# Tuning an antibody against a DUF4351 domain-containing protein

Target, from a Polyangiaceae bacterium: MNTQEIMDRFQREAELRGERRGELRGELRGELRGRRNTILHLLRRKFGELPPNIAARIQAANADMLEKLEDKLLFASSLDEVFAP

Starting antibody Fv: VH: EVQLQESGPSLVKPSQTLSLTCSVTGDSVTEYDWSWIRKFPGNKLEYMGYIRIDGSTYYHPSLKSRISITRDTSKNQYYLQLNSVTTEDTATYYCASFGMDVWGAGTTVTVSS VL: DIVLTQSPATLSVTPGDSVSLSCRASQSVLSSLHWYQQKSHESPRLLIKYATLLQSGIPSRFSGSGSGTDFTLSINSVETEDFGMYFCQQAKSRPQTFGGGTKLEIK

Structure prediction before any mutation:
């Protein structure tokens, strides 16, 4: 195998890894969107119409924030409790 | 659209148990947290307690020894039970969503001998 | 329990007047303060949530302000359908509590 063939092989392998990472990134983004929508749905059922700034915070929430919200949702008696540290 | 309607007796004797039903239409009783509120003569409102989507409850501390809130998924209803009533329990009773954006029409209960 | 004090107890006005109703909390409720209207022989109707959030279907002449302990419901140009009782309610701490109400009546 000559130098050019080795370089071509590395390039093809890097492209496949990039494609795989793109698919995983898409799956993670879809998971976050689904969790955000579920949390919004549950909060609206419990507390009624949400303040726009609260809805926006949830739509921008990362995985760590979503986990905290999920842990508090059932027993919280106010939106302040949901977002409390 | 969720709708609520209270039903039960309008007259209860002292020392008896007051039992009220809230019929839920437009969605499942298991999808929301549900409250009972009462309004005394003289326009004083009291939040009595609520039932959560998992069936757990919270009761006002002054009522905790006498109150029970339950639900029946098959009938799509939730219930108020208030034991050992006195004339001071005379009020209009409302069922409402926990967020209190949906209310029943209310039912007036008089406690009298 | 958090006590909510509403004032005045009664407010007599002519249609077209602009009015403000006060609700004062015994300790901070942050913005977890809600306003209800109740007309004779009706159930309460939610007007404002979280001090300032006007509910769907409520006329824009209603507005809410305040945070912490001092809250105001304002009605710009009262209409004849607005007469009745107004209650504030806190949902910051259990048990949730209501104010004693303000009666808005025709002068």
């Amino acid at each position: 195998m000559n130098t050019q063939e080795i370089m071509d092989r590395f390039q093809r392998e890097a492209e496949l890894r990039g494609e795989r990472r793109g698919e995983l990134r898409g799956e993670l983004r879809g998971e976050l969107r689904g969790r955000r929508n579920t949390i919004l749905h549950l909060l609206r059922r419990k507390f009624g119409e949400l303040p726009p700034n609260i809805a926006a915070r949830i739509q921008a929430a990362n995985a760590d924030m979503l986990e905290k919200l999920e842990d508090k949702l059932l027993f919280a008696s106010s939106l302040d409790e949901v977002f409390a540290p | 659209e969720v709708q609520l309607q209270e039903s039960g007796p309008s007259l209860v004797k002292p020392s008896q148990t007051l039992s009220l039903t809230c019929s839920v239409t437009g969605d499942s009783v298991t999808e929301y947290d549900w409250s009972w509120i009462r309004k005394f003569p003289g326009n004083k409102l009291e939040y009595m307690g609520y039932i959560r989507i998992d069936g757990s409850t919270y009761y006002h501390p002054s009522l905790k020894s006498r109150i029970s809130i339950t639900r029946d998924t098959s009938k799509n209803q939730y219930y108020l039970q208030l034991n050992s009533v006195t004339t001071e329990d005379t009020a209009t009773y409302y069922c409402a969503s926990f967020g209190m954006d949906v209310w029943g029409a209310g039912t007036t209960v008089t406690v009298s001998s | 329990d958090i006590v909510l004090t509403q004032s005045p107890a009664t407010l007599s006005v002519t249609p077209g007047d602009s009015v403000s109703l006060s609700c004062r909390a015994s300790q901070s409720v942050l913005s977890s303060l809600h306003w209800y209207q109740q007309k004779s022989h009706e159930s309460p109707r939610l007007l404002i949530k979280y001090a300032t959030l006007l509910q769907s279907g409520i006329p824009s002449r209603f507005s809410g302000s305040g945070s912490g302990t001092d809250f105001t419901l304002s009605i710009n140009s009262v209409e004849t359908e607005d007469f009745g009782m107004y209650f504030c309610q806190q949902a910051k701490s259990r048990p949730q509590t209501f104010g004693g109400g303000t009666k808005l009546e025709i002068k």

The site on this DUF4351 domain-containing protein spans two helix-and-loop stretches, R45 to P52 and L74 to E81. Initially, VH meets basic R45 and K46 and hydrophobic F47, L74 and F75, while VL lies around E49, P51, L79 and D80. Binder residues carry a VH or VL prefix, and target residues carry none. Numbering is sequential along each chain, not an antibody scheme.

Every structure and outcome here is a computed prediction, not an experimental measurement. Each trial modifies the incumbent, the best design so far, and is compared with it.

## Trial 1

Problem: What do VL L53F and VL R94N do to the starting design?

Solution: The modelled interface improves, and both edits carry forward. In CDR-L2, VL L53 rests against E49 and P51, while phenylalanine also reaches L50 and P52. In CDR-L3, VL N94 keeps only a trace of the arginine's contact with S77. A broad ring on a proline-rich surface plausibly explains the gain, though neither edit is tested alone.

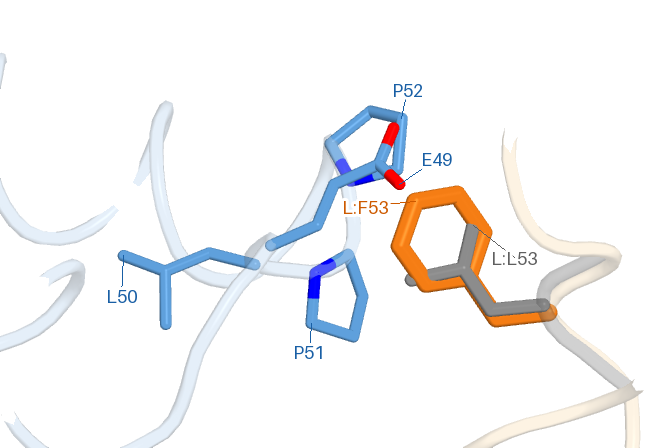
VL L53F beside E49, L50, P51 and P52, with the old side chain gray, the new one orange and target residues blue. Throughout, dashed lines are the polar contacts of just the one model drawn; only those that persist from model to model count as bonds in the text.

## Trial 2

Problem: How does the incumbent fare with VH R52L, VH D54R and VL F53V?

Solution: Predicted binding is much weaker, and the edits are dropped. No reliable pose emerges, so only the old contacts offer clues. In CDR-H2, VH R52 lies against L74 and F75, and VH D54 against L74. Valine is probably too small to cover E49 through P52 as VL F53 does.

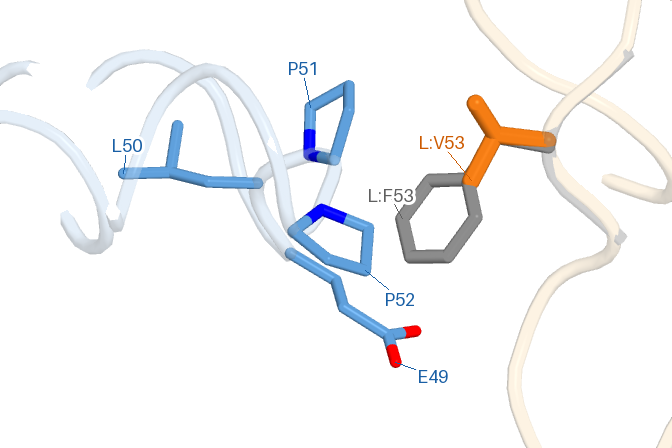
VL F53V overlaid on the incumbent's pose, near E49, L50, P51 and P52.

## Trial 3

Problem: What follows from VH Y32A, VH F98W and VL K92H?

Solution: The calculation strongly disfavors this set and cannot place the antibody with confidence. Alanine removes the CDR-H1 ring that leans on R45. Tryptophan may crowd the spot where VH F98, in CDR-H3, meets K46, F47 and S77. VL K92 only grazes the target, but its share of the loss is unknown.

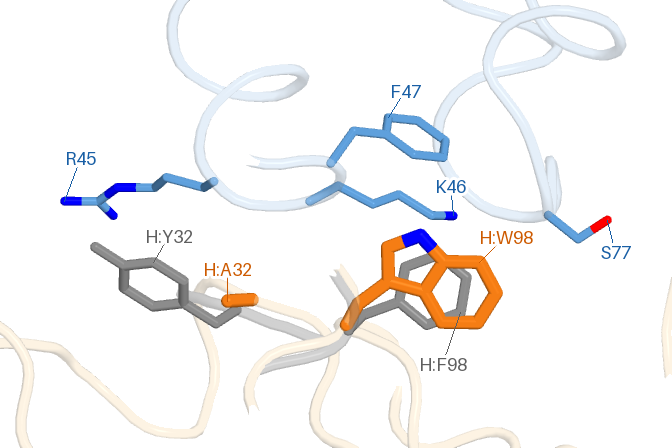
VH F98W and VH Y32A overlaid on the incumbent's pose, with R45, K46, F47 and S77.

## Trial 4

Problem: Do VH Y32D, VH F98M and VH G99E change the prediction?

Solution: They are predicted to be very harmful, leaving the binding position uncertain. The aromatic rings against R45 and F47 both disappear. VH G99 forms a backbone-to-backbone hydrogen bond with K46, an approach so close that a glutamate side chain may not fit.

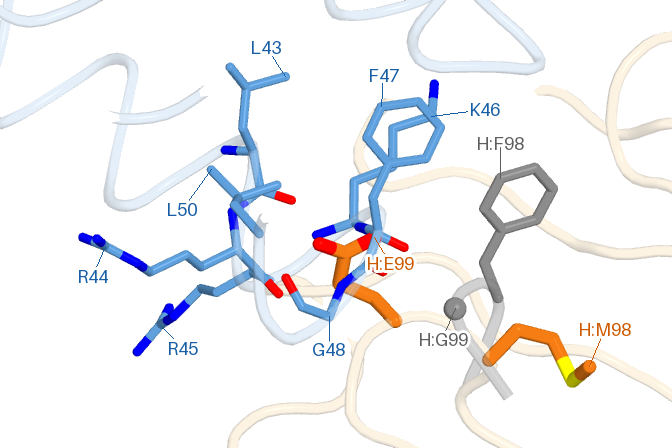
VH G99E and VH F98M overlaid on the incumbent's pose, around R45, K46, F47 and G48.

## Trial 5

Problem: What is the effect of VH D33S, VH R52T and VL Q55H?

Solution: The modelled interface deteriorates sharply. Neutral serine cannot keep the salt bridge from VH D33 to K46. VH T52 sheds the arginine's like-charge proximity to K46 but also leaves L74 and F75. VL H55 gains a hydrogen bond to E49, and others appear nearby, while VL F53 loses E49 and L50. The new bonds apparently cannot repay these losses.

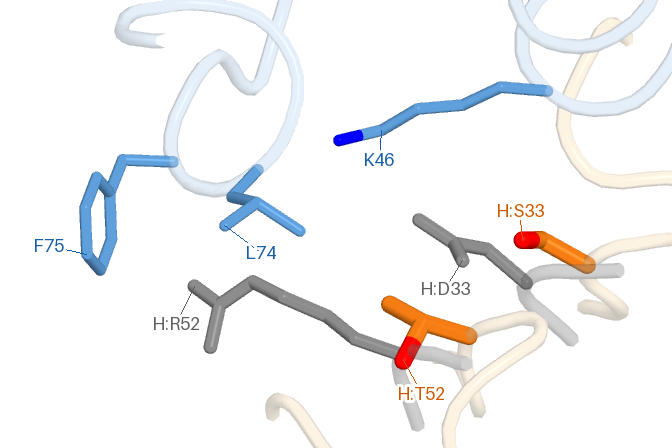
VH D33S and VH R52T with K46, L74 and F75.

## Trial 6

Problem: How do VH T30I, VL Q55L and VL A91S compare with the incumbent?

Solution: Predicted binding is stronger, and all three join the incumbent. VH position 30 has no consistent target contact before or after, and VL position 55 still just brushes E49. VL S91, in CDR-L3, turns a faint contact into a hydrogen bond from its backbone to S77. VL S31 and VL S32 gain bonds to D80, and the latter also to S78, although VL Y50 leaves P51. The light chain may sit better against this polar stretch, but no edit can claim sole credit.

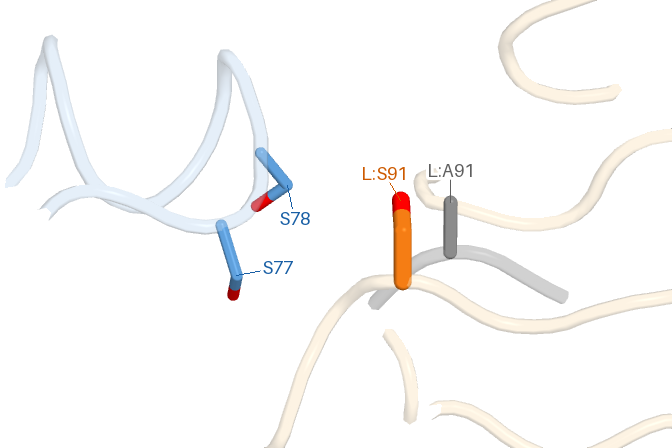
VL A91S beside S77 and S78.

## Trial 7

Problem: What happens with VH Y50S and VL Y50R?

Solution: The pair is heavily disfavored by the calculation, which yields no dependable pose. VH Y50 only skims F75, whereas VL Y50 rests on L79 and hydrogen-bonds to its backbone. Arginine may suit that hydrophobic neighborhood poorly, or the VH tyrosine may support the surrounding loops.

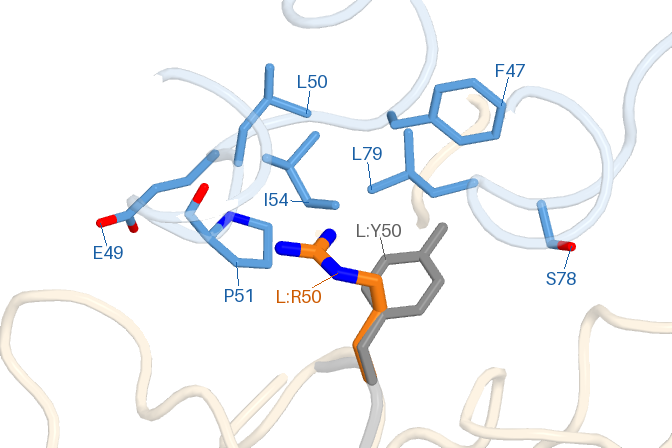
VL Y50R overlaid on the incumbent's pose, near F47, P51 and L79.

## Trial 8

Problem: Where do VH D54E and VL F53T leave the design?

Solution: Predicted binding becomes far weaker. The longer VH E54 reaches F75 as well as L74, but VH R52 loses L74 and VL S32 loses its bond to S78. Of the E49 to P52 stretch, VL T53 keeps only P51, suggesting that a small polar group cannot replace the ring.

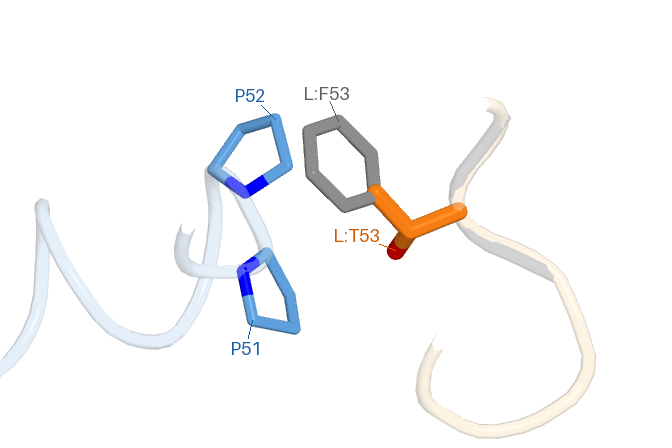
VL F53T with P51 and P52, the incumbent overlaid on the variant's pose.

## Trial 9

Problem: What comes of VL Y50S and VL L55V?

Solution: These edits are predicted to be harmless but bring no clear gain, so the incumbent stays. VL S50 gives up the tyrosine's packing and hydrogen bond at L79, and VL V55 remains marginal to E49. The tyrosine's contacts therefore look dispensable, so their loss alone is unlikely to explain trial 7.

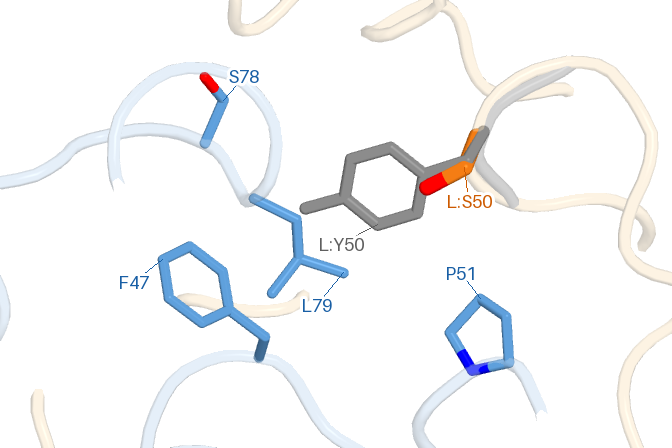
VL Y50S with F47, P51, S78 and L79.

## Trial 10

Problem: How does the calculation judge VH E31D together with VL F53T?

Solution: It disfavors them. In CDR-H1, VH D31 keeps the salt bridge to R45 and adds one to R9, touching F10 but also approaching like-charged E13. VL T53 again holds only P51. The reduced coverage is a likely cost, shared with trial 8, although threonine is never tested alone.

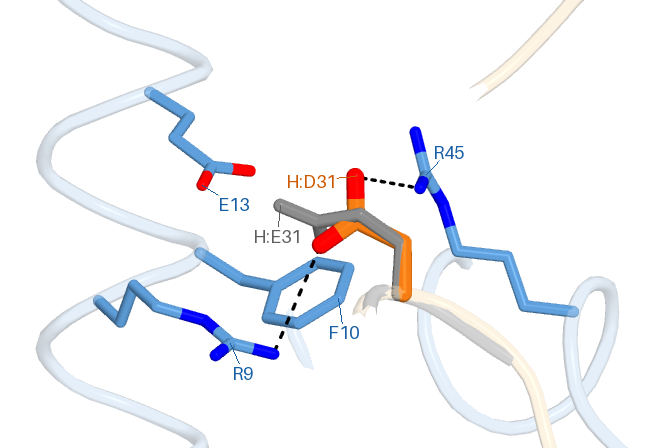
VH E31D with R9, F10, E13 and R45, the incumbent overlaid on the variant's pose.

## Trial 11

Problem: What results from VL S31Y, VL Y50S and VL K92S?

Solution: The modelled interface deteriorates severely, with no trustworthy pose. In the incumbent, the backbones of VL S31 and VL K92 bond to D80 and S77, respectively. Since VL Y50S is tolerated in trial 9, suspicion falls on the other edits, perhaps a bulky tyrosine crowding CDR-L1 against D80.

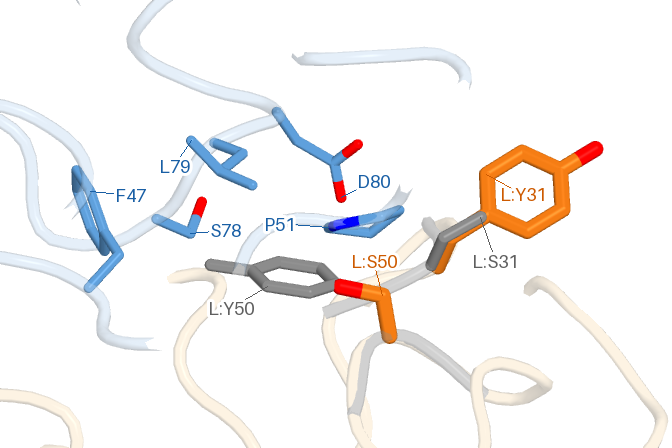
VL Y50S and VL S31Y overlaid on the incumbent's pose, near P51, L79 and D80.

## Trial 12

Problem: Both VH E31D and VH R52K preserve charge, so what is their effect?

Solution: They are predicted to be very harmful. VH D31 still pairs with R45, but VH K52 only brushes L74 and F75. VH D54 also loses L74, and VL S91 its bond to S77. Arginine's flat guanidinium group may provide a packing surface that lysine lacks.

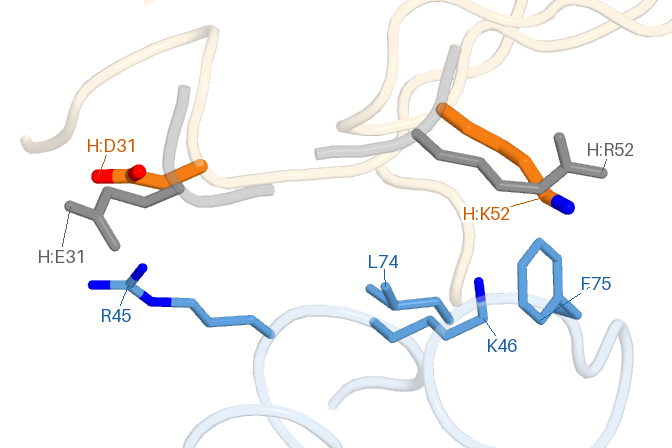
VH R52K and VH E31D with R45, K46, L74 and F75.

## Trial 13

Problem: How does the interface respond to VH F98L, VL L30P and VL S56E?

Solution: The modelled interface deteriorates greatly. VH L98 keeps K46 and F47 but misses S77. VL P30 loses the leucine's contact with D80, and neighboring hydrogen bonds to D80 and S78 vanish, perhaps because proline reshapes CDR-L1. VL E56 retains its backbone bond to E49 but trades serine's side-chain bond for likely charge repulsion.

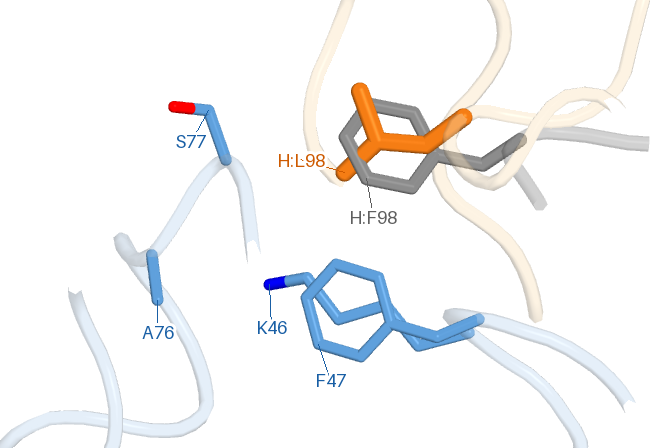
VH F98L with K46, F47, A76 and S77.

## Trial 14

Problem: What do VH Y32K, VL K49Y and VL S56K bring?

Solution: Predicted binding is much weaker, and the pose is unresolved. VH K32 would put positive charge where tyrosine meets R45. VL K49, a framework residue, donates hydrogen bonds to the backbones of F47 and E49, which tyrosine probably cannot reproduce. VL K56 could pair with E49 in place of serine's hydrogen bond, but no benefit shows.

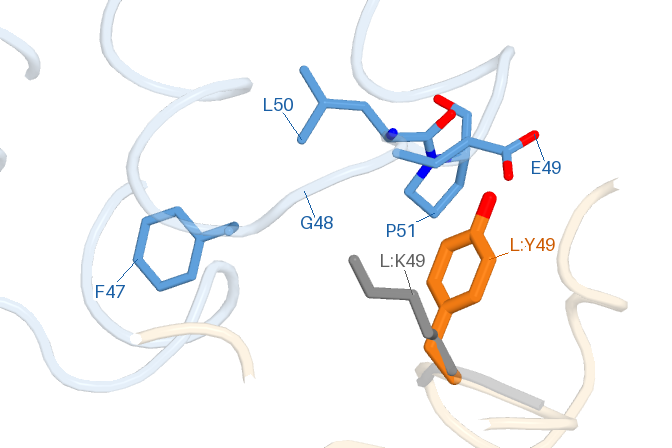
VL K49Y overlaid on the incumbent's pose, beside F47, G48 and E49.

## Trial 15

Problem: What is the outcome of VH R52V with VH F98L?

Solution: The calculation strongly disfavors the pair and settles on no convincing pose. Both replacements are hydrophobic but smaller than the side chains that meet L74, F75 and F47. Reach and shape seem to matter here beyond hydrophobicity.

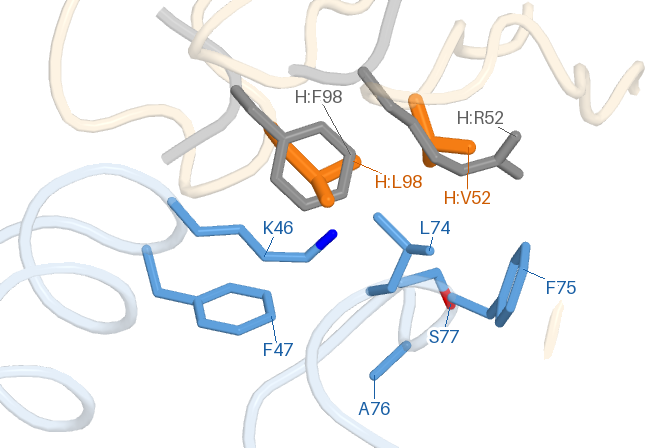
VH F98L and VH R52V overlaid on the incumbent's pose, with K46, F47, L74 and F75.

## Trial 16

Problem: How does the incumbent fare with VH D33E and VL S31T?

Solution: The pair is predicted to be helpful and is kept. VH E33 preserves the packing and salt bridge with K46. VL T31 keeps its backbone bond to D80 and adds one from its side chain. VH D101 now meets G48 and bonds to the E49 backbone. Both edits may refine the fit, but their contributions cannot be separated.

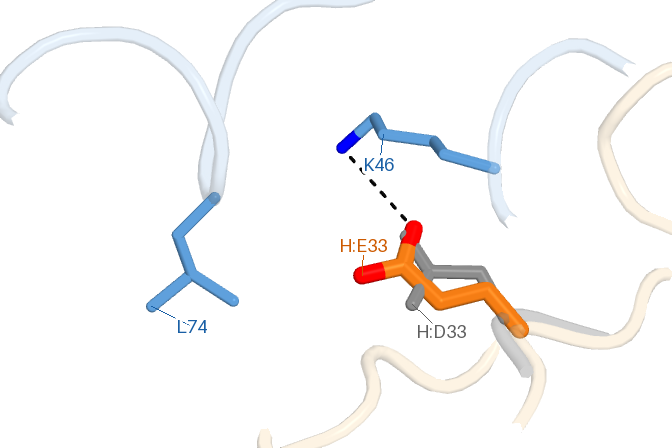
VH D33E beside K46 and L74.

## What this target wants from a binder

The best design comes from trial 16: VH: EVQLQESGPSLVKPSQTLSLTCSVTGDSVIEYEWSWIRKFPGNKLEYMGYIRIDGSTYYHPSLKSRISITRDTSKNQYYLQLNSVTTEDTATYYCASFGMDVWGAGTTVTVSS VL: DIVLTQSPATLSVTPGDSVSLSCRASQSVLTSLHWYQQKSHESPRLLIKYATFLLSGIPSRFSGSGSGTDFTLSINSVETEDFGMYFCQQSKSNPQTFGGGTKLEIK

It carries VH T30I and D33E, plus VL S31T, L53F, Q55L, A91S and R94N. Its predicted binding is far stronger than the starting design's, and its interface is modelled with confidence.

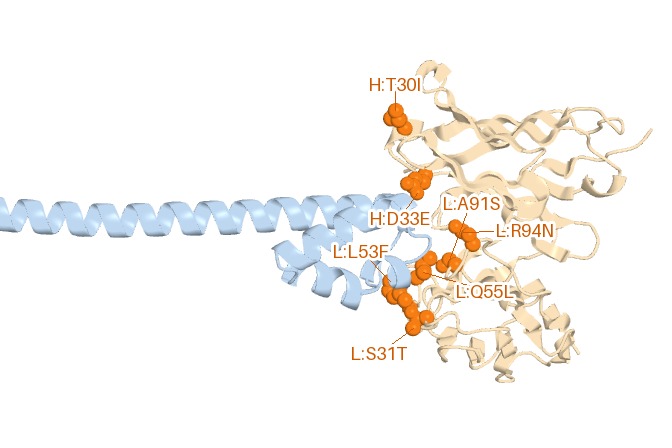
The final complex, with the target pale blue, the binder pale orange and side chains that differ from the start as orange spheres.

Because the edits come in groups, preferences at single positions are inferences. The predictions favor acidic side chains at VH 27, 31 and 33 facing R45 and K46, with VH Y32 against R45 and glycine at VH 99. They favor broad, flat groups on the hydrophobic surfaces: VH F98 at F47, VH R52 at L74 and F75, and VL F53 across E49 to P52.

Small hydroxyl-bearing residues at VL 31, 32 and 91 suit S77, S78 and D80, while VL K49 and VL S56 supply hydrogen bonds around E49. VL 50 appears to tolerate serine.

The calculations argue against replacing VH Y32, VH R52 or VH F98, shrinking VL F53, or removing the charge at VH 33. Bulk or proline beside D80 and extra negative charge beside E49 also appear only in disfavored designs.